The target is a bacterial lipoyl-binding domain-containing protein.

Target sequence: MAELKNITMPKWGLSMTTGTVTGWRVGVGDTVTEGAPALDVATEKIEGEVESPVSGVVRRIVAVEDDELPVGALLAVVSDEEVSDAEIDAHIAAFQASFVPPGQ

Starting antibody Fv, with VH and VL each numbered sequentially: VH: EVQLVQSGAEVKKPGSSVKVSCKASGGTLSDSDASWVRQAPGQGLEWMGVIDIEDGITNYAQKFQGRVTITADESTSTAYMELSSLRSEDTAVYYCARSLEGYSLFASMYYWGQGTLVTVSS VL: NFMLTQPHSVSESPGKTVTISCTRSSGGFSSKFVQWYQQRPGSAPTTVIYDGDKRPSGVPDRFSGSIDSSSNSASLTISGLKTEDEADYYCQSVDIYDMIPVFGGGTKLTVL

Co-folded model of the target and the binder:
Amino acid sequence: MAELKNITMPKWGLSMTTGTVTGWRVGVGDTVTEGAPALDVATEKIEGEVESPVSGVVRRIVAVEDDELPVGALLAVVSDEEVSDAEIDAHIAAFQASFVPPGQ
Amino acid sequence: EVQLVQSGAEVKKPGSSVKVSCKASGGTLSDSDASWVRQAPGQGLEWMGVIDIEDGITNYAQKFQGRVTITADESTSTAYMELSSLRSEDTAVYYCARSLEGYSLFASMYYWGQGTLVTVSS
Amino acid sequence: NFMLTQPHSVSESPGKTVTISCTRSSGGFSSKFVQWYQQRPGSAPTTVIYDGDKRPSGVPDRFSGSIDSSSNSASLTISGLKTEDEADYYCQSVDIYDMIPVFGGGTKLTVL
């Protein structure tokens, strides 16, 4: 059974509640290495690279450029092994169903 | 030029508490974080926690959770750190550090206070 | 949730160049979350590098910082070493998902 891993919106500051995706450095099918830049994010005060917290192959880009999303929001799905679209869809649906943005 | 001035050295008994102050002057730091870092004799730097001066949001190192309280008085640009239930291993120099104005990245310790020696002995 | 490993000590002669390494055990360095601090004996730390490669006002340009993603390490490079550079040097980074800063163990630089 393939392990599905997440890239999520980081928290860069004590008061940060959202970030805006300003660009992706990887696409579906690309390999990401833990610690390597995966996307760019901007907030009101800072912008910069977000390093992937996981290694594997990008299976889905969930957040698109110009999306403003809360801290902890799902941005991409990664796995070492190939997985079906149905498994990816179920993973995303489960994440979204349980996700509670900071500050409600 | 920003300066951070800390309160003076203290000698404390085990089981007591200490409260160290850190006042910023010589510039604007209304939108910056204040961190507290300690250094035991002959040891490295150990992060204790941080406060956003403007809104009072804190984050503490797990080691100190329950014993440390960090507060701030925005009107005087002063941060405070209180450590309770003191033990001999809490003997250290306690530093405050502040981020640059407008810099929202936490743990950016740009300005440093002179340090406050706290000695815990019977 | 990670460790930063620095060599315990390094030494080099005046006028030469030294590089102090800082290796992160897991996750990557973000360029904006790498700091370097200098601490001379008996003194408070001072910031010599912030945001990975930027120098505060008053820090000489012979101090430089860099990140090597392939080795998951950051480096402080001091060129044209002077005796006044003799100090302890600490790297610091942060986990951008739990907001916990981590210091390296420190490196004692001796200028011989």
């Amino acid at each position: 059974m393939a392990e599905l891993k997440n890239i999520t919106m980081p928290k860069w500051g004590l008061s940060m509640t959202t970030g805006t995706v300003t660009g992706w450095r990887v696409g579906v099918g690309d390999t990401v290495t833990e610690g390597a830049p995966a996307l760019d994010v901007a907030t009101e005060k800072i912008e910069g690279e977000v390093e992937s917290p996981v290694s594997g192959v990008v299976r889905r880009i969930v957040a698109v450029e110009d999306d403003e999303l809360p801290v902890g929001a799902l941005l991409a799905v990664v796995s070492d092994e190939e997985v079906s679209d149905a498994e990816i869809d179920a993973h995303i649906a489960a994440f979204q169903a349980s996700f509670v943005p900071p500050g409600q | 030029e920003v300066q951070l001035v800390q309160s003076g050295a203290e000698v404390k008994k085990p089981g007591s508490s200490v409260k160290v102050s850190c006042k910023a002057s010589g510039g604007t730091l209304s939108d910056s974080d204040a961190s507290w870092v300690r250094q035991a004799p002959g040891q490295g730097l150990e992060w204790m926690g941080v406060i956003d001066i403007e809104d009072g949001i804190t984050n503490y190192a797990q080691k100190f959770q329950g014993r440390v309280t960090i507060t701030a008085d925005e009107s005087t640009s002063t941060a405070y750190m209180e450590l309770s239930s003191l033990r001999s291993e809490d003997t250290a120099v306690y530093y405050c550090a502040r981020s640059l104005e407008g810099y929202s990245l936490f743990a950016s310790m740009y300005y440093w206070g002179q340090g406050t020696l706290v000695t815990v002995s019977s | 949730n990670f460790m930063l490993t620095q060599p315990h000590s390094v030494s080099e002669s005046p006028g030469k160049t030294v590089t102090i390494s800082c290796t992160r055990s897991s996750g990557g360095f973000s360029s904006k979350f790498v700091q370097w601090y200098q601490q001379r004996p008996g003194s408070a730390p001072t910031t010599v590098i912030y945001d990975g490669d930027k120098r505060p006002s008053g820090v000489p340009d012979r101090f430089s910082g860099s990140i090597d993603s392939s080795s998951n390490s950051a480096s402080l490079t001091i060129s044209g070493l002077k005796t006044e550079d003799e100090a302890d040097y600490y790297c610091q980074s942060v986990d951008i998902y739990d907001m916990i800063p981590v210091f390296g163990g420190g490196t004692k630089l001796t200028v011989l």

Every structure and outcome described here is predicted by computation, and none has been measured.

What does VL I96V, in CDR-L3, do to the starting design? It is predicted to stabilize the complex, and this mutant becomes the current lead. Valine is one carbon smaller than isoleucine but still rests against target P10 and W12 and keeps the backbone-to-backbone hydrogen bond with target K11. Elsewhere, VH L105 gains a contact with target K45. Since position 96 has the same partners as before, its contacts alone do not explain the gain.

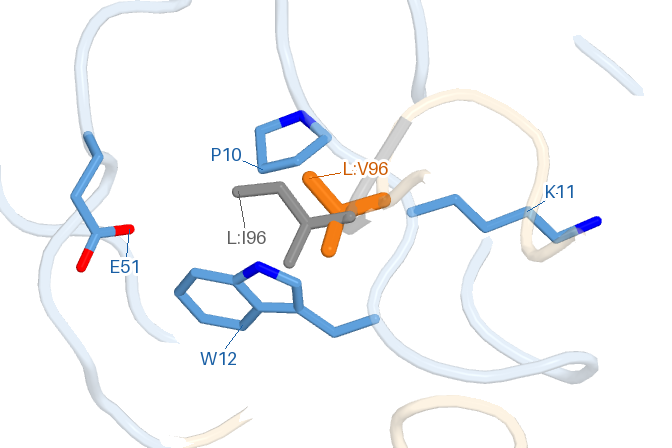
VL I96V beside target P10, K11, W12 and E51, with the old side chain in gray, the new one in orange and the target's residues in blue. Each close-up shows one of several predicted models, with close polar atoms joined by dashes; the description keeps to bonds found in a majority of the models.

How does the current lead respond to VH D31N, in CDR-H1? This substitution is predicted to destabilize the complex greatly and is dropped. The aspartate forms a salt bridge with target K45, whereas the asparagine mutant cannot be placed reliably on the target. The two side chains are almost the same size, which suggests that the negative charge is what matters.

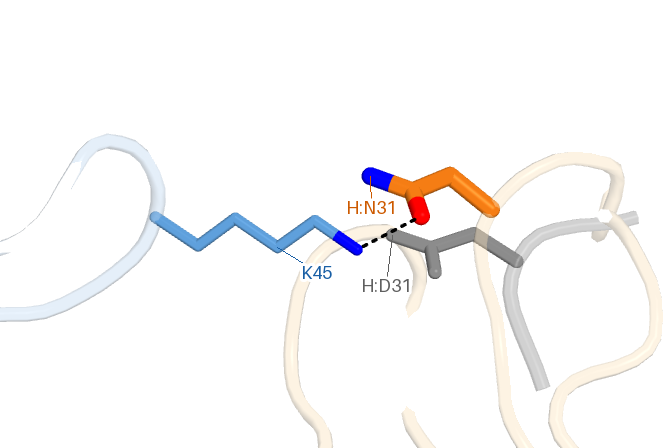
VH D31N, shown with target K45.

What happens when VH S104E puts an acid in CDR-H3? The prediction is a less stable complex, so serine stays. Its hydrogen bond to target K45 gives way to simple packing, with no salt bridge despite the opposite charges. VH L105 also loses target K45, VH F106 loses target I46, and the VL G27 backbone loses its hydrogen bond to target E34. Glutamate may be too long to bring its charged end to the right spot.

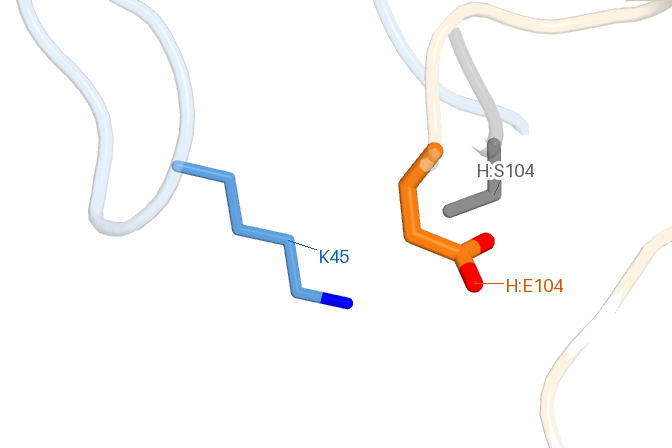
A close view of VH S104E and target K45.

And an aromatic ring at the same position, VH S104Y? It too is predicted to destabilize the complex and is set aside. Tyrosine lies against target I46 and does not hydrogen-bond to target K45. VL S31 gains a hydrogen bond to target E51, but VH L105 no longer presses against target K45, nor VH F106 against target W12 and I46. Both larger replacements lose serine's bond and disturb its neighbors, so a small polar residue appears to fit best.

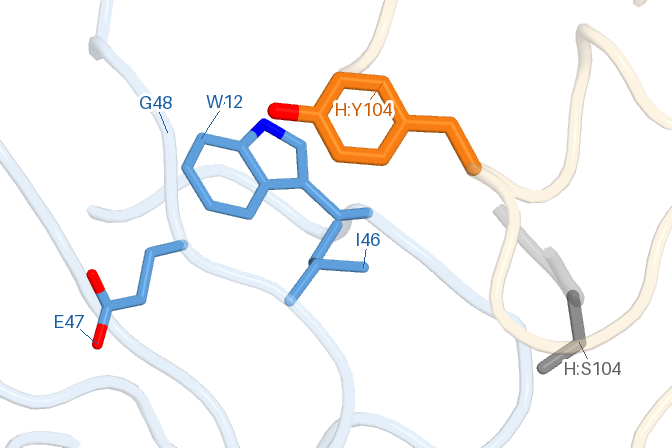
VH S104Y near target W12, I46, E47 and G48, with the old binder laid onto the new pose.

What comes of shortening a CDR-L3 side chain with VL M99V? The change is predicted to stabilize the complex and joins VL I96V in the current lead. Methionine contacts target K11, W12, G13 and L14, and valine keeps all but W12. VL K32 also gains a hydrogen bond to the backbone of target E47. A compact hydrophobic side chain may cover this stretch while giving up less freedom of movement than methionine does.

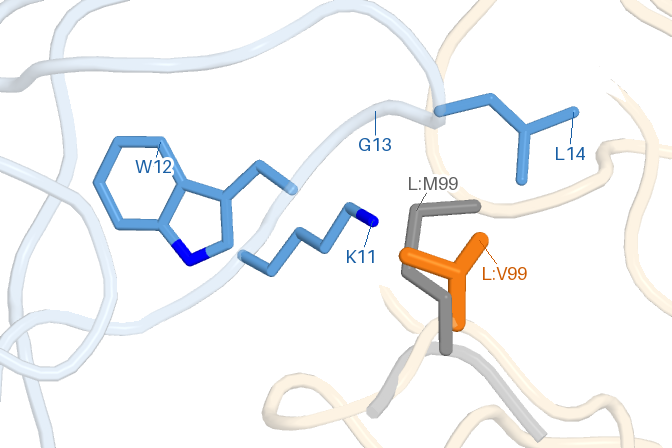
VL M99V alongside target K11, W12, G13 and L14.

Does VH D33N, in CDR-H1, make a difference? It is predicted to destabilize the complex severely, and the current lead stands. The aspartate only grazes target L14, yet the asparagine mutant has no dependable modelled position on the target. So faint a contact cannot explain the result, though the aspartate might help organize the binder's own loops.

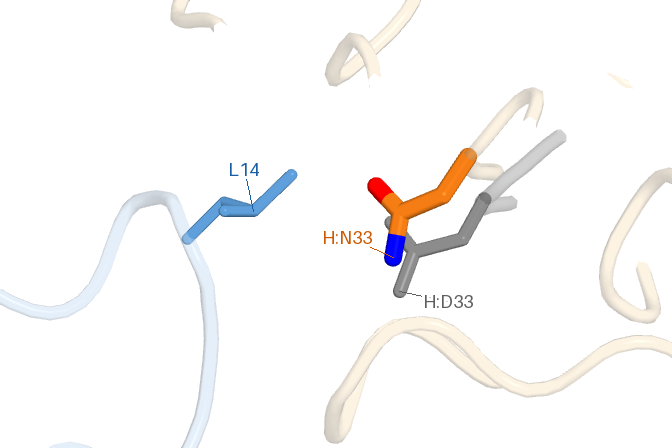
VH D33N, shown with target L14.

What if a CDR-H3 leucine becomes its isomer, in VH L105I? The complex is predicted to lose stability, so leucine is kept. Leucine reaches target W12, K45 and I46, while isoleucine reaches only I46. VH S104 trades its hydrogen bond with target K45 for packing, VH F106 leaves target I46 and picks up G13 and L14, and VL K32 loses its bond to target E47. Branching closer to the backbone probably makes isoleucine a poorer match for this surface, although it is similarly hydrophobic.

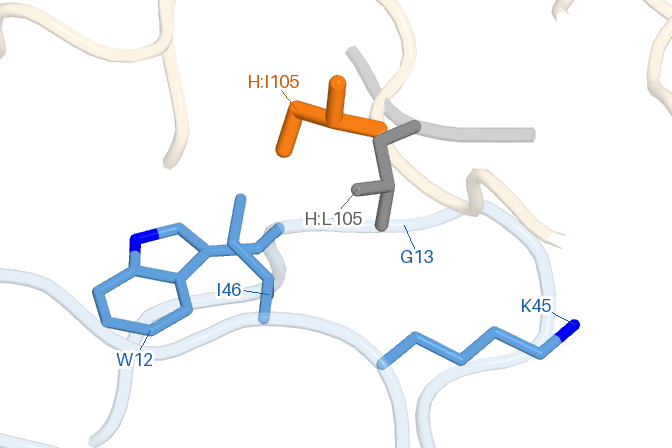
VH L105I among target W12, G13, K45 and I46.

How does that substitution fare with a partner in CDR-L1, as VH L105I + VL G27N? The pair is predicted to destabilize the complex, and neither is carried forward. Isoleucine again keeps only target I46, while the asparagine leans on target E34 in place of glycine's backbone hydrogen bond. Target E51 gains a salt bridge from VL R24 and a hydrogen bond from the VL S30 backbone. However, VH S104 again swaps its bond to target K45 for packing, VH F106 loses target I46, and VH I57 loses target S15. The CDR-H3 losses echo those of VH L105I alone, but the separate effect of VL G27N is unknown.

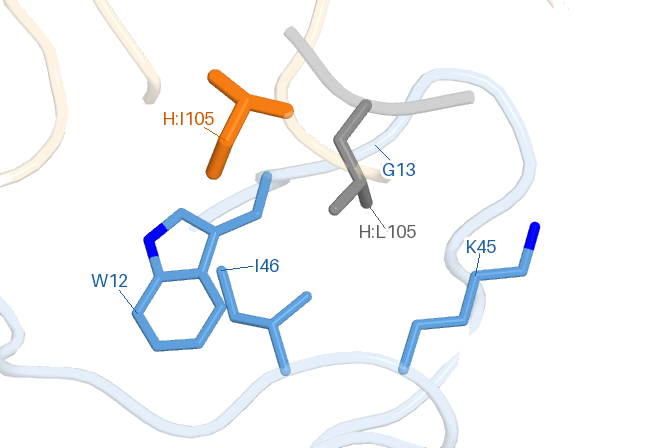
VH L105I in the double mutant, with target W12, G13, K45 and I46.

What is the effect of VH Y110L, near the end of CDR-H3? It is predicted to destabilize the complex sharply and is discarded. Neither tyrosine nor leucine makes lasting contact with the target. Even so, target K45 loses both its salt bridge to VH D31 and its hydrogen bond to VH S104. Target W12 loses its backbone bond to VH F106, though it gains a contact with VL F33. The tyrosine may support the loop from behind, holding other residues in position.

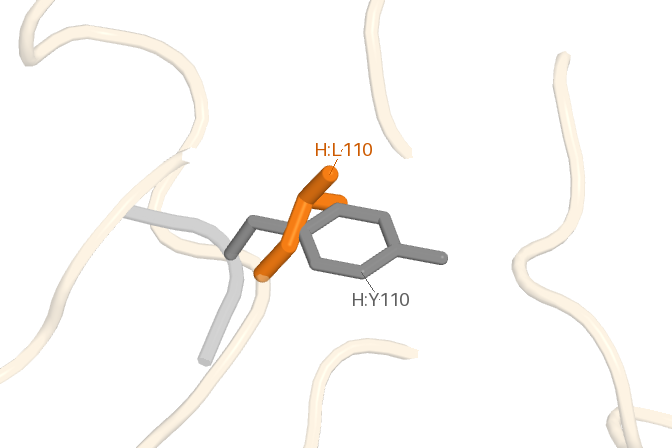
VH Y110L with the old binder laid onto the new pose and no target residue close enough to draw.

What does a hydroxyl do in CDR-L3, with VL V99T? This mutant is predicted to form a less stable complex, so valine remains. Threonine has nearly the same shape, but of target K11, G13 and L14 it retains only K11. VH L105 loses target K45 and VH F106 loses target I46, while new contacts join VH S104, VH F106 and VL F33 to target K45, G13 and W12, respectively. Taken with the methionine result, this suggests that the position suits a side chain that is both compact and nonpolar.

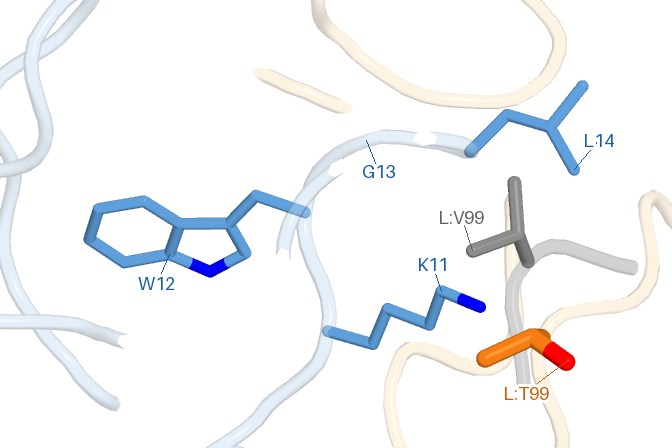
VL V99T next to target K11, W12, G13 and L14.

How does VH I53V + VH L105G, which trims side chains in CDR-H2 and CDR-H3, turn out? It is predicted to destabilize the complex greatly, leaving the current lead unchanged. Position 53 has no consistent target contact with either residue. Glycine gives up leucine's packing against target W12, K45 and I46 and merely brushes G13 and L14. VH F106 loses its backbone bond to target W12, although VH N59 now meets target L14 and VL F33 meets target W12. This mutant alone cannot show which substitution is responsible.

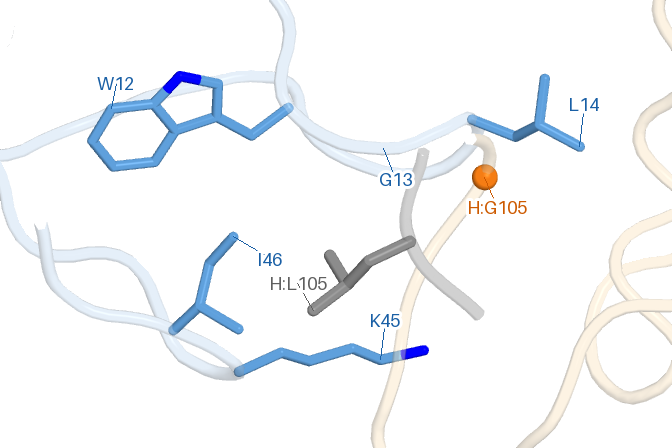
VH L105G in the double mutant, with target W12, G13, L14, K45 and I46.

What about VH L105G on its own? A large destabilization is again predicted, and leucine stays. Glycine makes only glancing contact with target W12 and G13. VH S104 loses its hydrogen bond to target K45 and VL V99 loses target L14, while VL F33 gains target W12. Removing the leucine side chain is thus enough for a large loss, probably because it uncovers hydrophobic surface and loosens the loop.

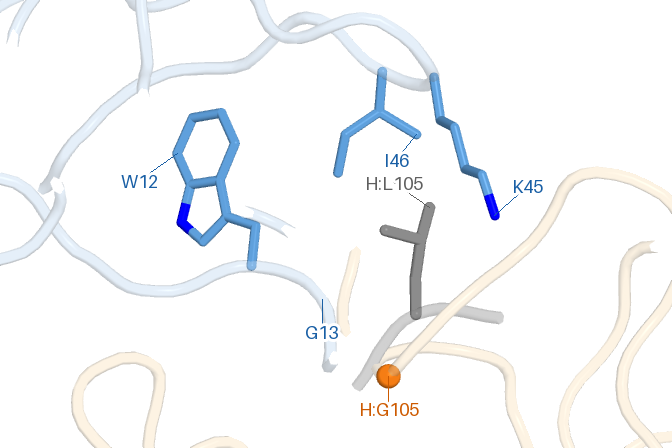
VH L105G alone, with target W12, G13, K45 and I46.

What follows from adding a negative charge to CDR-H2 with VH N59D? The substitution is predicted to destabilize the complex strongly and is not kept. Both asparagine and aspartate only skim target L14. The losses appear in CDR-H3, where VH S104 no longer bonds to target K45 and VH L105 parts from target W12 and K45, although VH F106 gains target G13. A charge beside the hydrophobic target L14 may be costly, but the local contacts do not establish a cause.

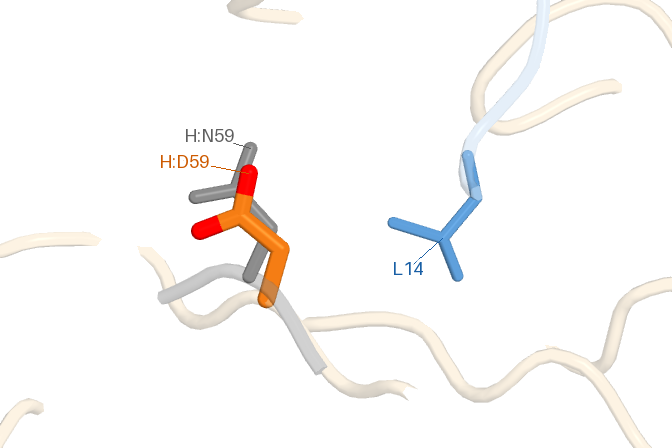
A close view of VH N59D and target L14.

How do two CDR-L1 substitutions, VL S26R + VL S30P, perform together? They are predicted to stabilize the complex, and both enter the current lead. Where serine 26 scarcely reaches target E34, the longer, positively charged arginine forms a salt bridge. Position 30 stays in marginal contact with target E51. Next to it, VL S31 gains one hydrogen bond to the backbone of target E49 and another from its own backbone to target E51, while VL K32 loses its bond to target E47. Arginine may anchor the loop while proline restricts its shape, but neither is tested alone, so the credit belongs to the pair.

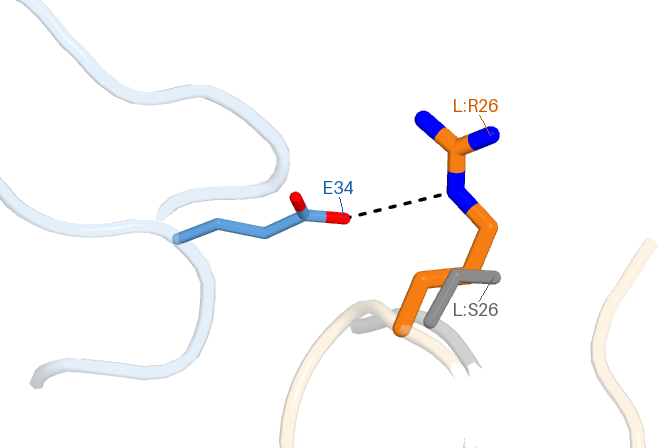
VL S26R in the double mutant, with target E34.

What does VH D33N do in this new background? Once more it is predicted to destabilize the complex severely, and the aspartate is retained. As before, a residue that hardly meets target L14 is replaced, and no trustworthy placement of the binder emerges. The repeat strengthens the case for aspartate here, though the contacts still do not reveal why.

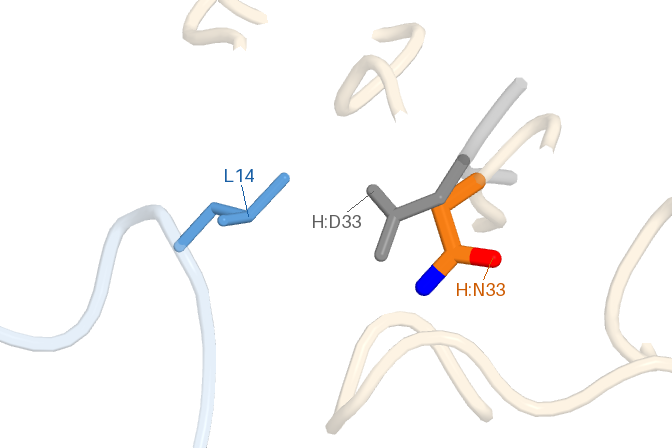
VH D33N in the updated background, with target L14.

The best design overall carries VL S26R + VL S30P + VL I96V + VL M99V and is predicted to form a far more stable complex than the starting design.

Its sequence is: VH: EVQLVQSGAEVKKPGSSVKVSCKASGGTLSDSDASWVRQAPGQGLEWMGVIDIEDGITNYAQKFQGRVTITADESTSTAYMELSSLRSEDTAVYYCARSLEGYSLFASMYYWGQGTLVTVSS VL: NFMLTQPHSVSESPGKTVTISCTRSRGGFPSKFVQWYQQRPGSAPTTVIYDGDKRPSGVPDRFSGSIDSSSNSASLTISGLKTEDEADYYCQSVDVYDVIPVFGGGTKLTVL

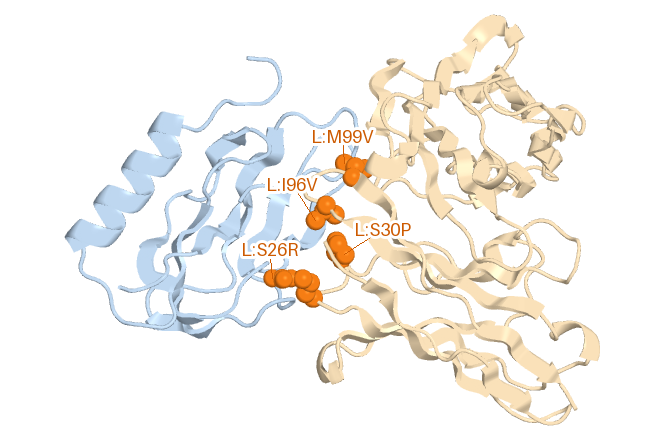
The whole final complex, with the target in pale blue, the binder in pale orange and the side chains that differ from the start as orange spheres.

The predictions favor a binder that covers target P10 through L14, together with target I46, using closely fitting hydrophobic side chains. That means leucine at VH 105 and compact valines at VL 96 and VL 99. VH V50, VH I57, VH F106 and VL Y97 complete this surface, although no alternatives to them are tested, and backbone hydrogen bonds tie VH F106 to target W12 and VL V96 to target K11.

Around that patch, the predictions favor well-placed polar partners. Target K45 is best met by aspartate at VH 31 and a small hydrogen-bonding serine at VH 104. The acidic target residues E34, E49 and E51 suit a CDR-L1 that carries VL R26 and P30 together, with hydrogen bonds from VL S31 and a salt bridge from VL K32 to target E49.

The changes to avoid, by these predictions, are neutralizing VH D31 or D33, adding an acid at VH 59, enlarging VH S104, reshaping or removing the VH L105 side chain, making VL 99 polar, and replacing VH Y110 with leucine. VH D33, N59 and Y110 show that a residue with little or no target contact is not necessarily free to change.